# Substitutions in a minibinder against a DUF296 protein

The target is a DUF296 domain-containing protein from Oscillospiraceae.

Target sequence: MEYRRFDDKIYVRLDKDDEVIGALTEVCAKENLTIAQIQGIGGCESVTVGVFDGEKKVYNEKTVEGLLEMTSLDGNLTYYEGKPYLHLHAAFAYREDGEIKLLSGHLLKAVIGLTGEIVITPANGKIGRKFIEELGIRVWDFS

Starting binder sequence: MSGLTEEEVIEAYREEFGKPSEEMLRRVRRAAREARGDVERAVELVREAFKDFYGYVYEQMIERFKERLERRIRERLRQ

Co-folded model of the target and the binder:
Amino acid sequence: MEYRRFDDKIYVRLDKDDEVIGALTEVCAKENLTIAQIQGIGGCESVTVGVFDGEKKVYNEKTVEGLLEMTSLDGNLTYYEGKPYLHLHAAFAYREDGEIKLLSGHLLKAVIGLTGEIVITPANGKIGRKFIEELGIRVWDFS
Amino acid sequence: MSGLTEEEVIEAYREEFGKPSEEMLRRVRRAAREARGDVERAVELVREAFKDFYGYVYEQMIERFKERLERRIRERLRQ
């Protein structure tokens, strides 16, 4: 992994074997970021996404191994319980049985198989998170 | 019972969570050393390190991590 700051943005190149969430968490921590927007694309070799089950309050996970196009990565950095918290969603395209398939959801794991090209856009300020028991999710907390 | 090695903990971590960043690797190594070969202690210490680094933890991932540790011990003891 390598990154540079240009003006108010951080451009990150992820390399083969880098795991997206862990790598970005480390960049955000090293740069002392409080809030940020995250966008990117890339090529992955292993991904896991989830779709939230509102009744069971767990993610229904799906893992795909092999070459995947990460056609979008989108999310934000905020704080939860006094610590940085990355909330990322992603979309992937991959080949299965001669067809192009799509996979999308809450990002749980993405391992880079080619490269990742990610922009982090920091802002000044702080946004927390609070858990909503009835929903089973963490929402932005502006207090 | 044969104790976990530091290497076994790191490799199980990599399998479940992907390659750790340098900071996360330091935390996983510390967790492995403090666990002193105990599987349940290693699982708890890695859970704490993961939550501290990422700000969250999913219990399904931790359960799979524990299973990977137990499998590595069984495979080592068969050899």

All structures and binding outcomes here are computational predictions, not measurements.

## Mutant 1: F53Q, Y58R, R64V

The starting binder is the first working design. Its Phe53 rests on target Gly22 and Thr25, its Tyr58 lies against target Tyr59 and Leu108, and its Arg64 forms a salt bridge with target Glu61. Consider F53Q, Y58R and R64V together: predicted affinity is sharply lowered. The mutant cannot be placed reliably on the target. Losing two aromatic rings and a charge pair is a plausible cause, though their effects cannot be separated.

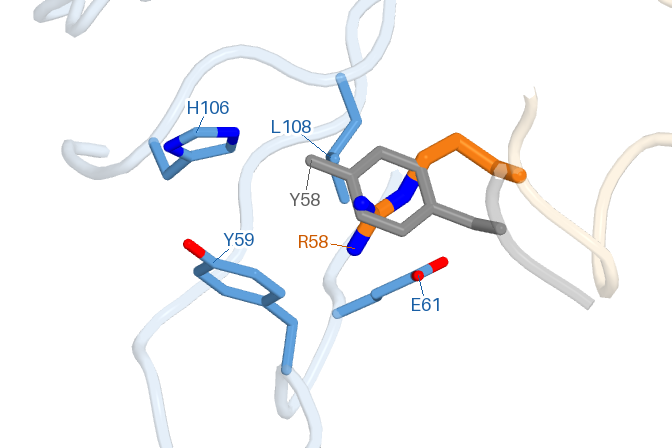
Y58R near target Tyr59, Glu61, His106 and Leu108, with the old side chain gray, the new one orange and target residues blue. These views use one predicted model apiece and draw its polar contacts as dashes; only those that persist from model to model count as bonds in the text.

## Mutant 2: F17A

Phe17, in the binder's first helix, only grazes target Glu19 and Lys109. Against the working design, F17A is predicted to lose heavily on binding. No dependable complex emerges. Such light contacts hardly explain the loss; the ring may also support the binder's own fold.

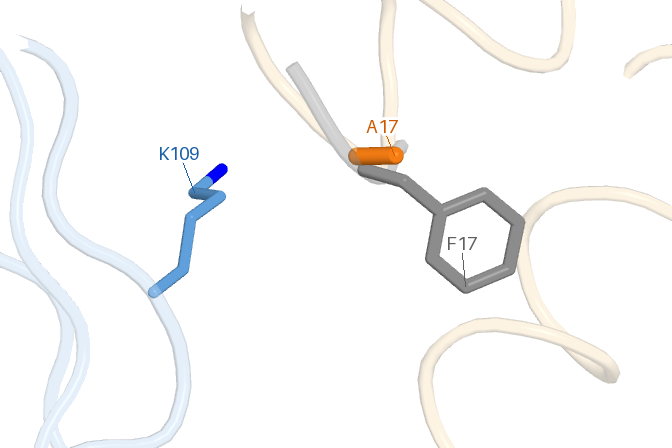
F17A overlaid on the earlier pose, beside target Lys109.

## Mutant 3: F17Y, D52L, F53W

F17Y and F53W enlarge the binder's rings near target Lys109 and Gly22, respectively, while D52L removes the acid that pairs with target Lys83. The combination is computed to be affinity-reducing. Its binding geometry is uncertain, so the missing salt bridge and crowding by tryptophan are only possible explanations.

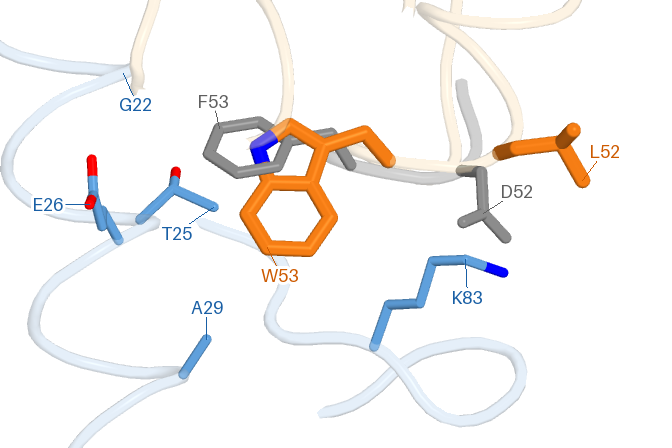
F53W and D52L with target Gly22, Thr25, Glu26, Ala29 and Lys83.

## Mutant 4: G37D, F53Y

Consider G37D, at a binder loop position with no steady target contact, together with F53Y, on the ring covering target Gly22 and Thr25. Expected affinity is greatly lowered, and no trustworthy pose results. The loop may need glycine's flexibility, but neither substitution can be blamed individually.

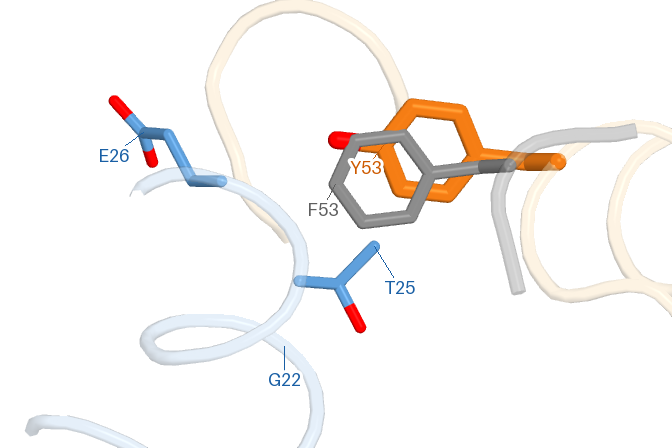
F53Y beside target Gly22, Thr25 and Glu26.

## Mutant 5: K19G, E22N

Binder Lys19 leans on target Asp17, and the backbone of binder Glu22 hydrogen-bonds to target Glu26. K19G with E22N likely loses on predicted binding by a wide margin. The new contacts are unresolved. Asparagine could keep a backbone bond, but glycine removes side-chain packing and may loosen the loop.

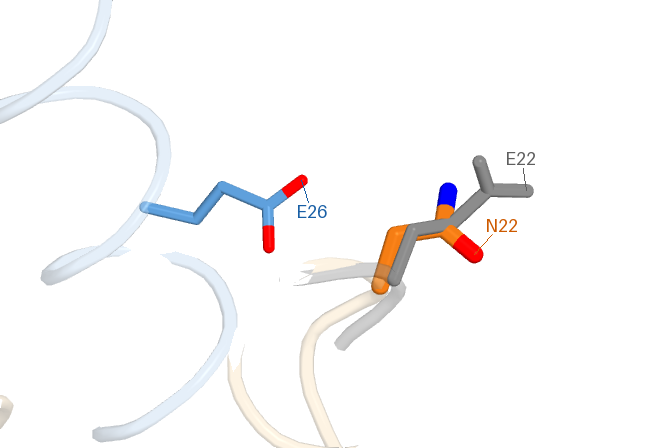
E22N overlaid on the earlier pose, beside target Glu26.

## Mutant 6: E22D, Y58M

E22D shortens the binder residue whose backbone meets target Glu26, and Y58M replaces the ring lying on target Tyr59 and Leu108. The pair is modelled as strongly affinity-reducing. With no credible pose, the contacts cannot say why, and the starting binder remains the working design.

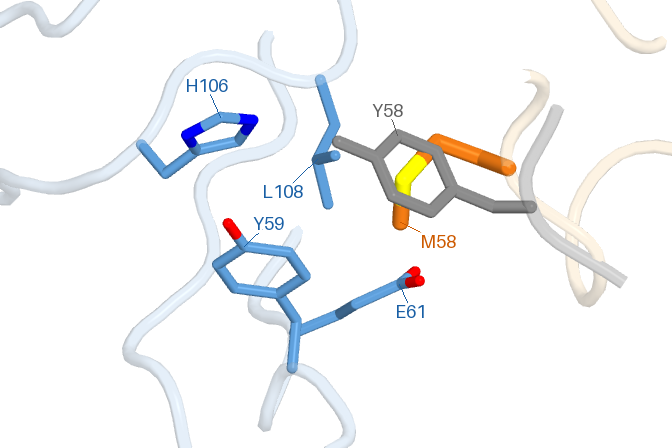
Y58M overlaid on the earlier pose, among target Tyr59, Glu61, His106 and Leu108.

## Mutant 7: Y54H

Consider Y54H in the binder's third helix, where tyrosine sits against target Ile21 and Gly22. Relative to the working design, predicted affinity is raised.

His54 lightly brushes target Ile21, Gly22, Thr25, Pro84 and Tyr85, while binder Phe53 loses its packing on target Gly22. No strong new contact accounts for the gain; perhaps the smaller polar ring is easier to accommodate here. Y54H is carried forward in the working design.

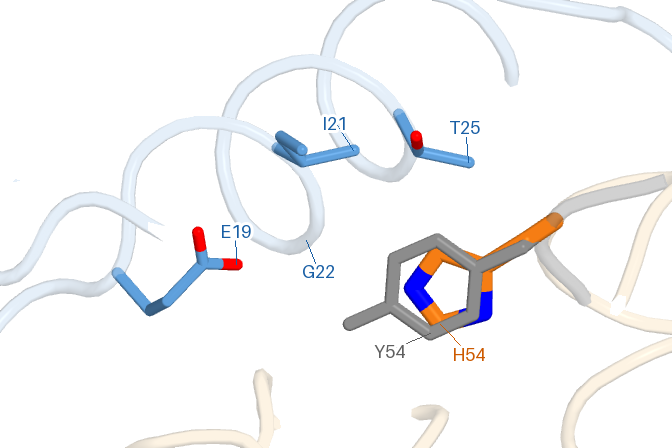
Y54H near target Glu19, Ile21, Gly22 and Thr25.

## Mutant 8: M61L

Met61, in the binder's fourth helix, now makes only glancing contact with target Glu61 and Leu108. Against the working design, M61L is expected to lose badly on binding. The mutant finds no convincing placement. Leucine is similarly hydrophobic but branched and less flexible, so it may fit poorly with the present neighbours and pose.

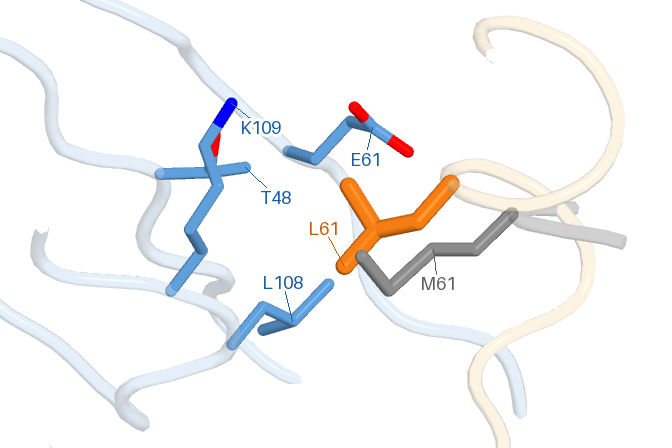
M61L with target Thr48, Glu61, Leu108 and Lys109.

## Mutant 9: M24I

M24I changes a methionine in the binder's second helix that scarcely reaches target Glu26. The prediction is strongly affinity-reducing, with no reliable complex. The contacts offer little explanation, although isoleucine branches close to the backbone and could disturb the helix or its internal packing.

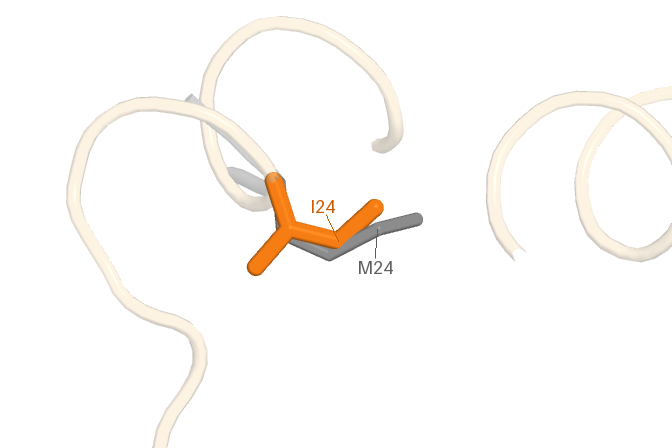
M24I, with no target residue near enough to be drawn.

## Mutant 10: K19G, E22K, D52Y

Binder Lys19 touches target Asp17. Binder Glu22 and Asp52 form salt bridges with target Lys30 and Lys83, respectively, though Glu22 also sits near the like charge of target Glu26. With K19G, E22K and D52Y, computed affinity falls steeply and the pose becomes indeterminate. Losing both acids may outweigh any relief of repulsion, and the glycine could contribute too.

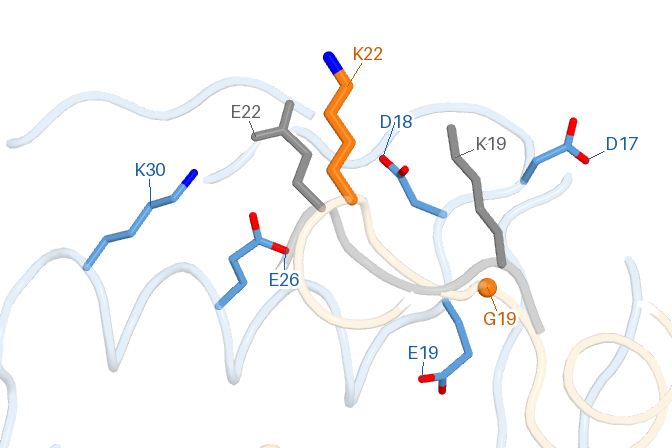
K19G and E22K near target Asp17, Asp18, Glu19, Glu26 and Lys30.

## Mutant 11: K19W

K19W alone replaces the binder's loop lysine that rests on target Asp17. It is predicted to lose heavily to the working design, and its position on the target is unclear. A flexible, positive side chain probably suits this acidic target loop better than a bulky neutral ring, which also fits both K19G combinations.

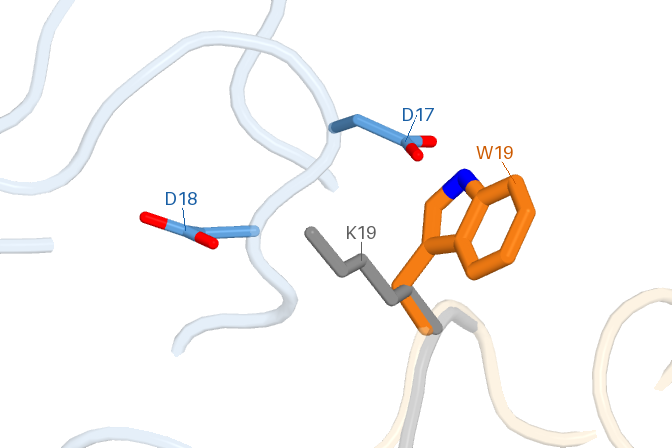
K19W overlaid on the earlier pose, beside target Asp17 and Asp18.

## Mutant 12: G18I

Binder Gly18 skims target Glu19, Lys109 and Val111. G18I is computed to be severely affinity-reducing, leaving no well-defined interface. There may be no room for a branched side chain, or the loop may need a backbone shape that glycine adopts more easily.

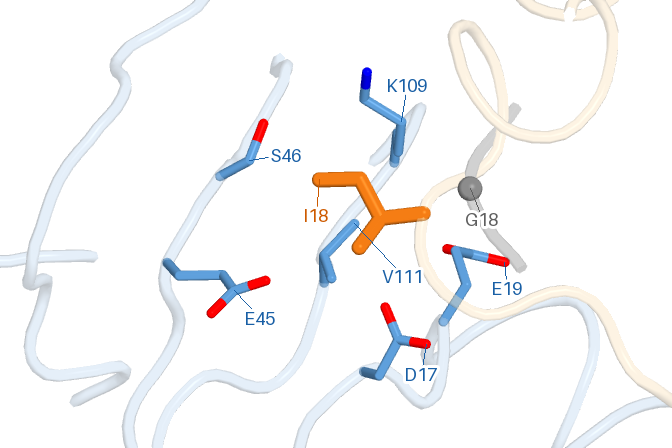
G18I overlaid on the earlier pose, with nearby target residues including Glu19, Lys109 and Val111.

## Mutant 13: Y58S, M61L

In the working design, which still carries only Y54H, Tyr58 packs against target Tyr59 and Leu108 and hydrogen-bonds to target His106. Binder Met61 just reaches target Glu61 and Leu108. Consider Y58S with M61L: predicted affinity is greatly raised.

The binder shifts on the target. Its Ser58 hydrogen-bonds to target Glu61, and its Leu61 settles against target Thr48 and Lys109. Elsewhere, binder Glu16 gains a salt bridge with target Lys109, binder Lys19 bonds backbone to backbone with target Asp17, and binder Tyr56 trades target Tyr85 for Ile21. Binder Glu23 and Phe53 lose their contacts with target Glu26.

Because M61L alone is predicted to be very harmful, its effect depends on context. Possibly the small serine permits a pose in which leucine fits, although Y58S is not tested alone. Both substitutions join the working design.

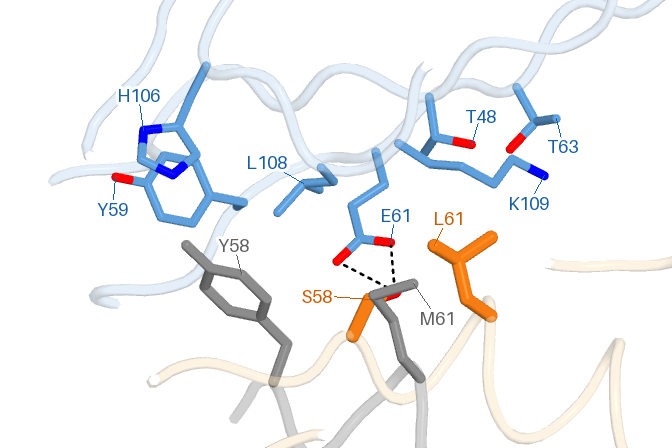
Y58S and M61L among target residues including Thr48, Tyr59, Glu61, Leu108 and Lys109.

## Mutant 14: F17Q, E22R, D52Y

Binder Phe17 lightly touches target Glu19, Lys109 and Val111, while binder Glu22 and Asp52 still pair with target Lys30 and Lys83. Against the working design, F17Q, E22R and D52Y together are expected to bind far more weakly. No pose is well supported. Removing both salt bridges is again a plausible cause, as is losing the ring at binder position 17.

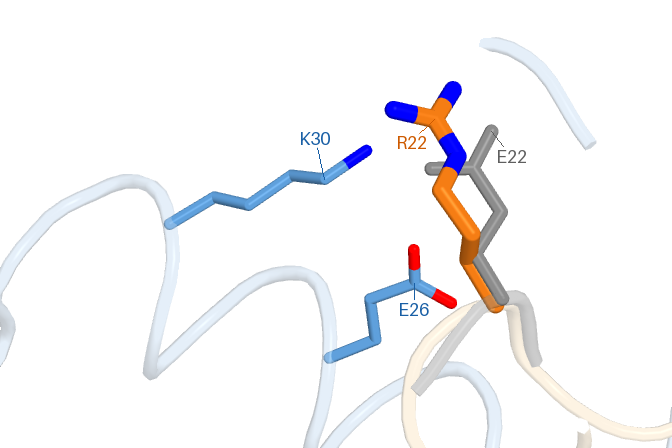
E22R beside target Glu26 and Lys30.

## Mutant 15: F17W, S21P, F53Y

Binder Phe17 sits loosely by target Lys109, binder Ser21 touches target Glu26, and binder Phe53 covers target Gly22 and Thr25. The combination of F17W, S21P and F53Y is predicted to be affinity-enhancing.

Trp17 now packs against target Lys109, and Pro21 contacts target Gly22 as well as Glu26. Tyr53 stays on target Thr25 and hydrogen-bonds to the backbone of target Gly22. The broader ring may cover lysine's hydrocarbon stem better, and proline may stiffen the loop, but this mutant cannot apportion the credit. All three enter the working design.

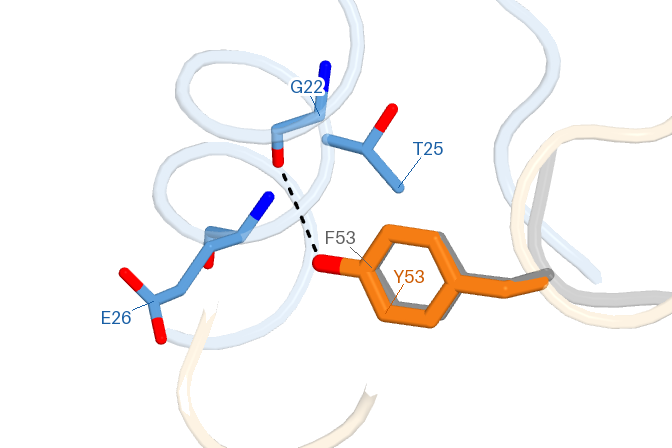
F53Y with target Gly22, Thr25 and Glu26.

## Mutant 16: L61N

Consider L61N, replacing the binder leucine that lies on target Thr48 and Lys109. Modelled affinity is lowered.

Asn61 hydrogen-bonds to target Thr48 and still touches target Lys109. Binder Ser58 gains packing on target Leu108, and binder Gln60 gains hydrogen bonds to target Glu61 and Thr63, but binder Tyr53 loses its bond to target Gly22. Polar groups give up bonds to water when buried, so the new bonds may not repay the loss of leucine's hydrophobic surface. Leu61 stays.

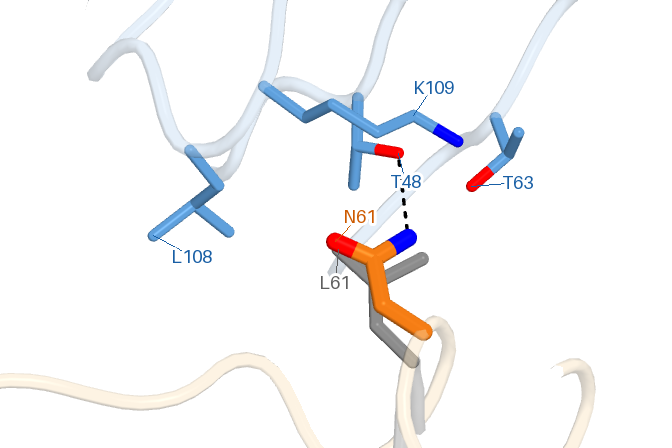
L61N near target Thr48, Thr63, Leu108 and Lys109.

## Mutant 17: Y53H

Binder Tyr53 rests on target Thr25 and bonds to the backbone of target Gly22. Against the working design, Y53H likely loses on predicted binding.

His53 touches both residues but lacks the hydrogen bond, perhaps because it is too short. Binder Tyr56 also loses its bond to the backbone of target Leu108, and a gained salt bridge between binder Glu22 and target Lys30 apparently does not compensate. Tyr53 stays.

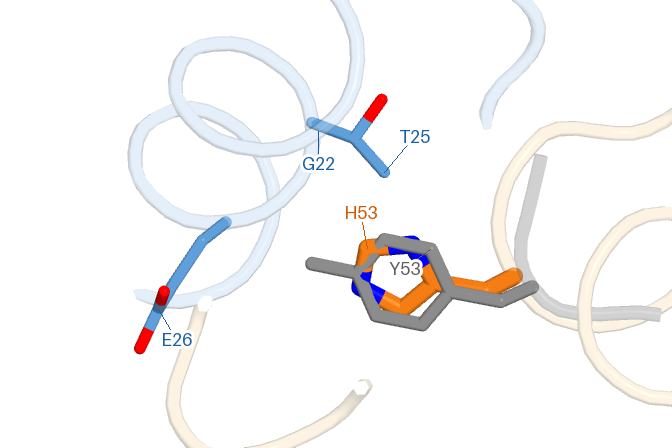
Y53H beside target Gly22, Thr25 and Glu26.

## Mutant 18: W17F, P21S, L61Y

W17F and P21S restore the starting residues at positions touching target Lys109, Gly22 and Glu26, while L61Y enlarges the side chain against target Thr48 and Lys109. The set is computed to be strongly affinity-reducing, with no settled pose. Phe17 and Ser21 are tolerated in earlier working designs, so crowding by Tyr61 is a reasonable suspicion, though it is not isolated.

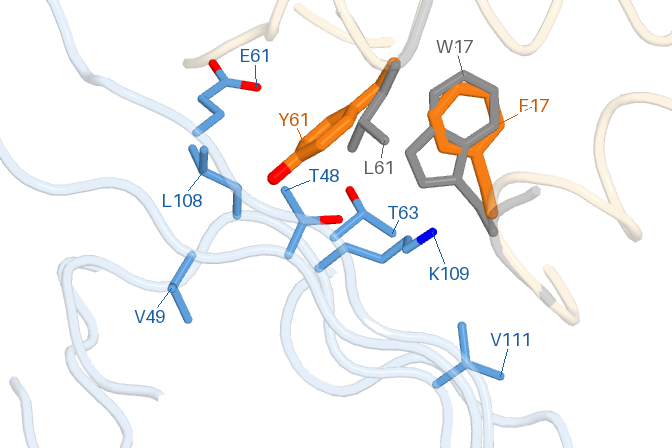
L61Y and W17F overlaid on the earlier pose, with target residues including Thr48, Leu108, Lys109 and Val111.

## Mutant 19: W17D

Consider W17D, which puts an acid in place of the binder ring covering target Lys109. Predicted affinity is sharply lowered, and the binder cannot be positioned with confidence. Aspartate might pair with lysine, but it offers little packing surface and could be repelled by target Glu19. Together with F17A, this suggests that the position needs aromatic bulk.

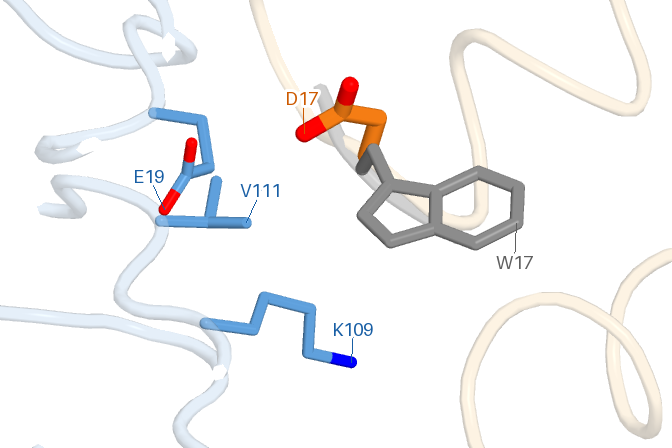
W17D overlaid on the earlier pose, near target Glu19, Lys109 and Val111.

## The final design: F17W, S21P, F53Y, Y54H, Y58S, M61L

Mutant 15 is the best design overall. It has a confidently modelled interface and is predicted to bind far better than the starting binder.

Final sequence: MSGLTEEEVIEAYREEWGKPPEEMLRRVRRAAREARGDVERAVELVREAFKDYHGYVSEQLIERFKERLERRIRERLRQ

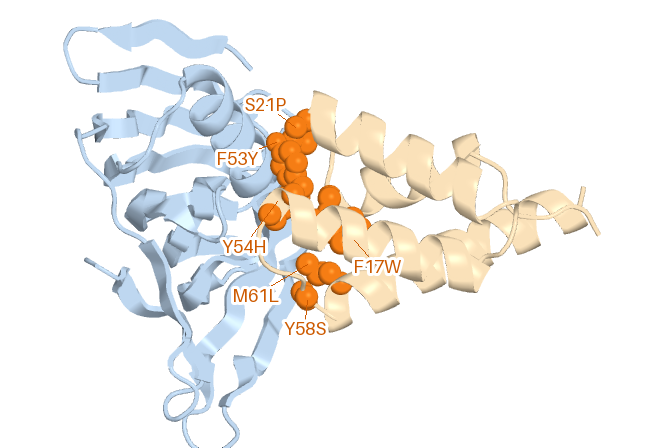
The final complex, with the target pale blue, the binder pale orange and side chains that differ from the start as orange spheres.

## What this target wants from a binder

Around target Lys109, the predictions favor a large aromatic residue at binder position 17, an acid at 16 and leucine at 61. That leucine is favored alongside a serine at 58, which bonds to target Glu61.

Along the target helix running from Ile21 through Glu26, they favor binder Tyr53 for its hydrogen bond to the backbone, histidine over tyrosine at 54, and Pro21 as part of a combination. Binder Tyr56 spans target Ile21 and Leu108, though no substitution tests it.

Complementary charges complete the modelled interface: binder Arg14 and Lys19 meet target Asp17, binder Asp52 meets target Lys83, and binder Arg64 and Arg68 meet target Glu65.

In the binder, the predictions disfavor small residues at 17, bulky hydrophobic replacements for Gly18 or Lys19, isoleucine at 24, histidine at 53 and asparagine at 61. Replacing Glu22 or Asp52 also looks unfavorable, although that evidence comes only from combined substitutions.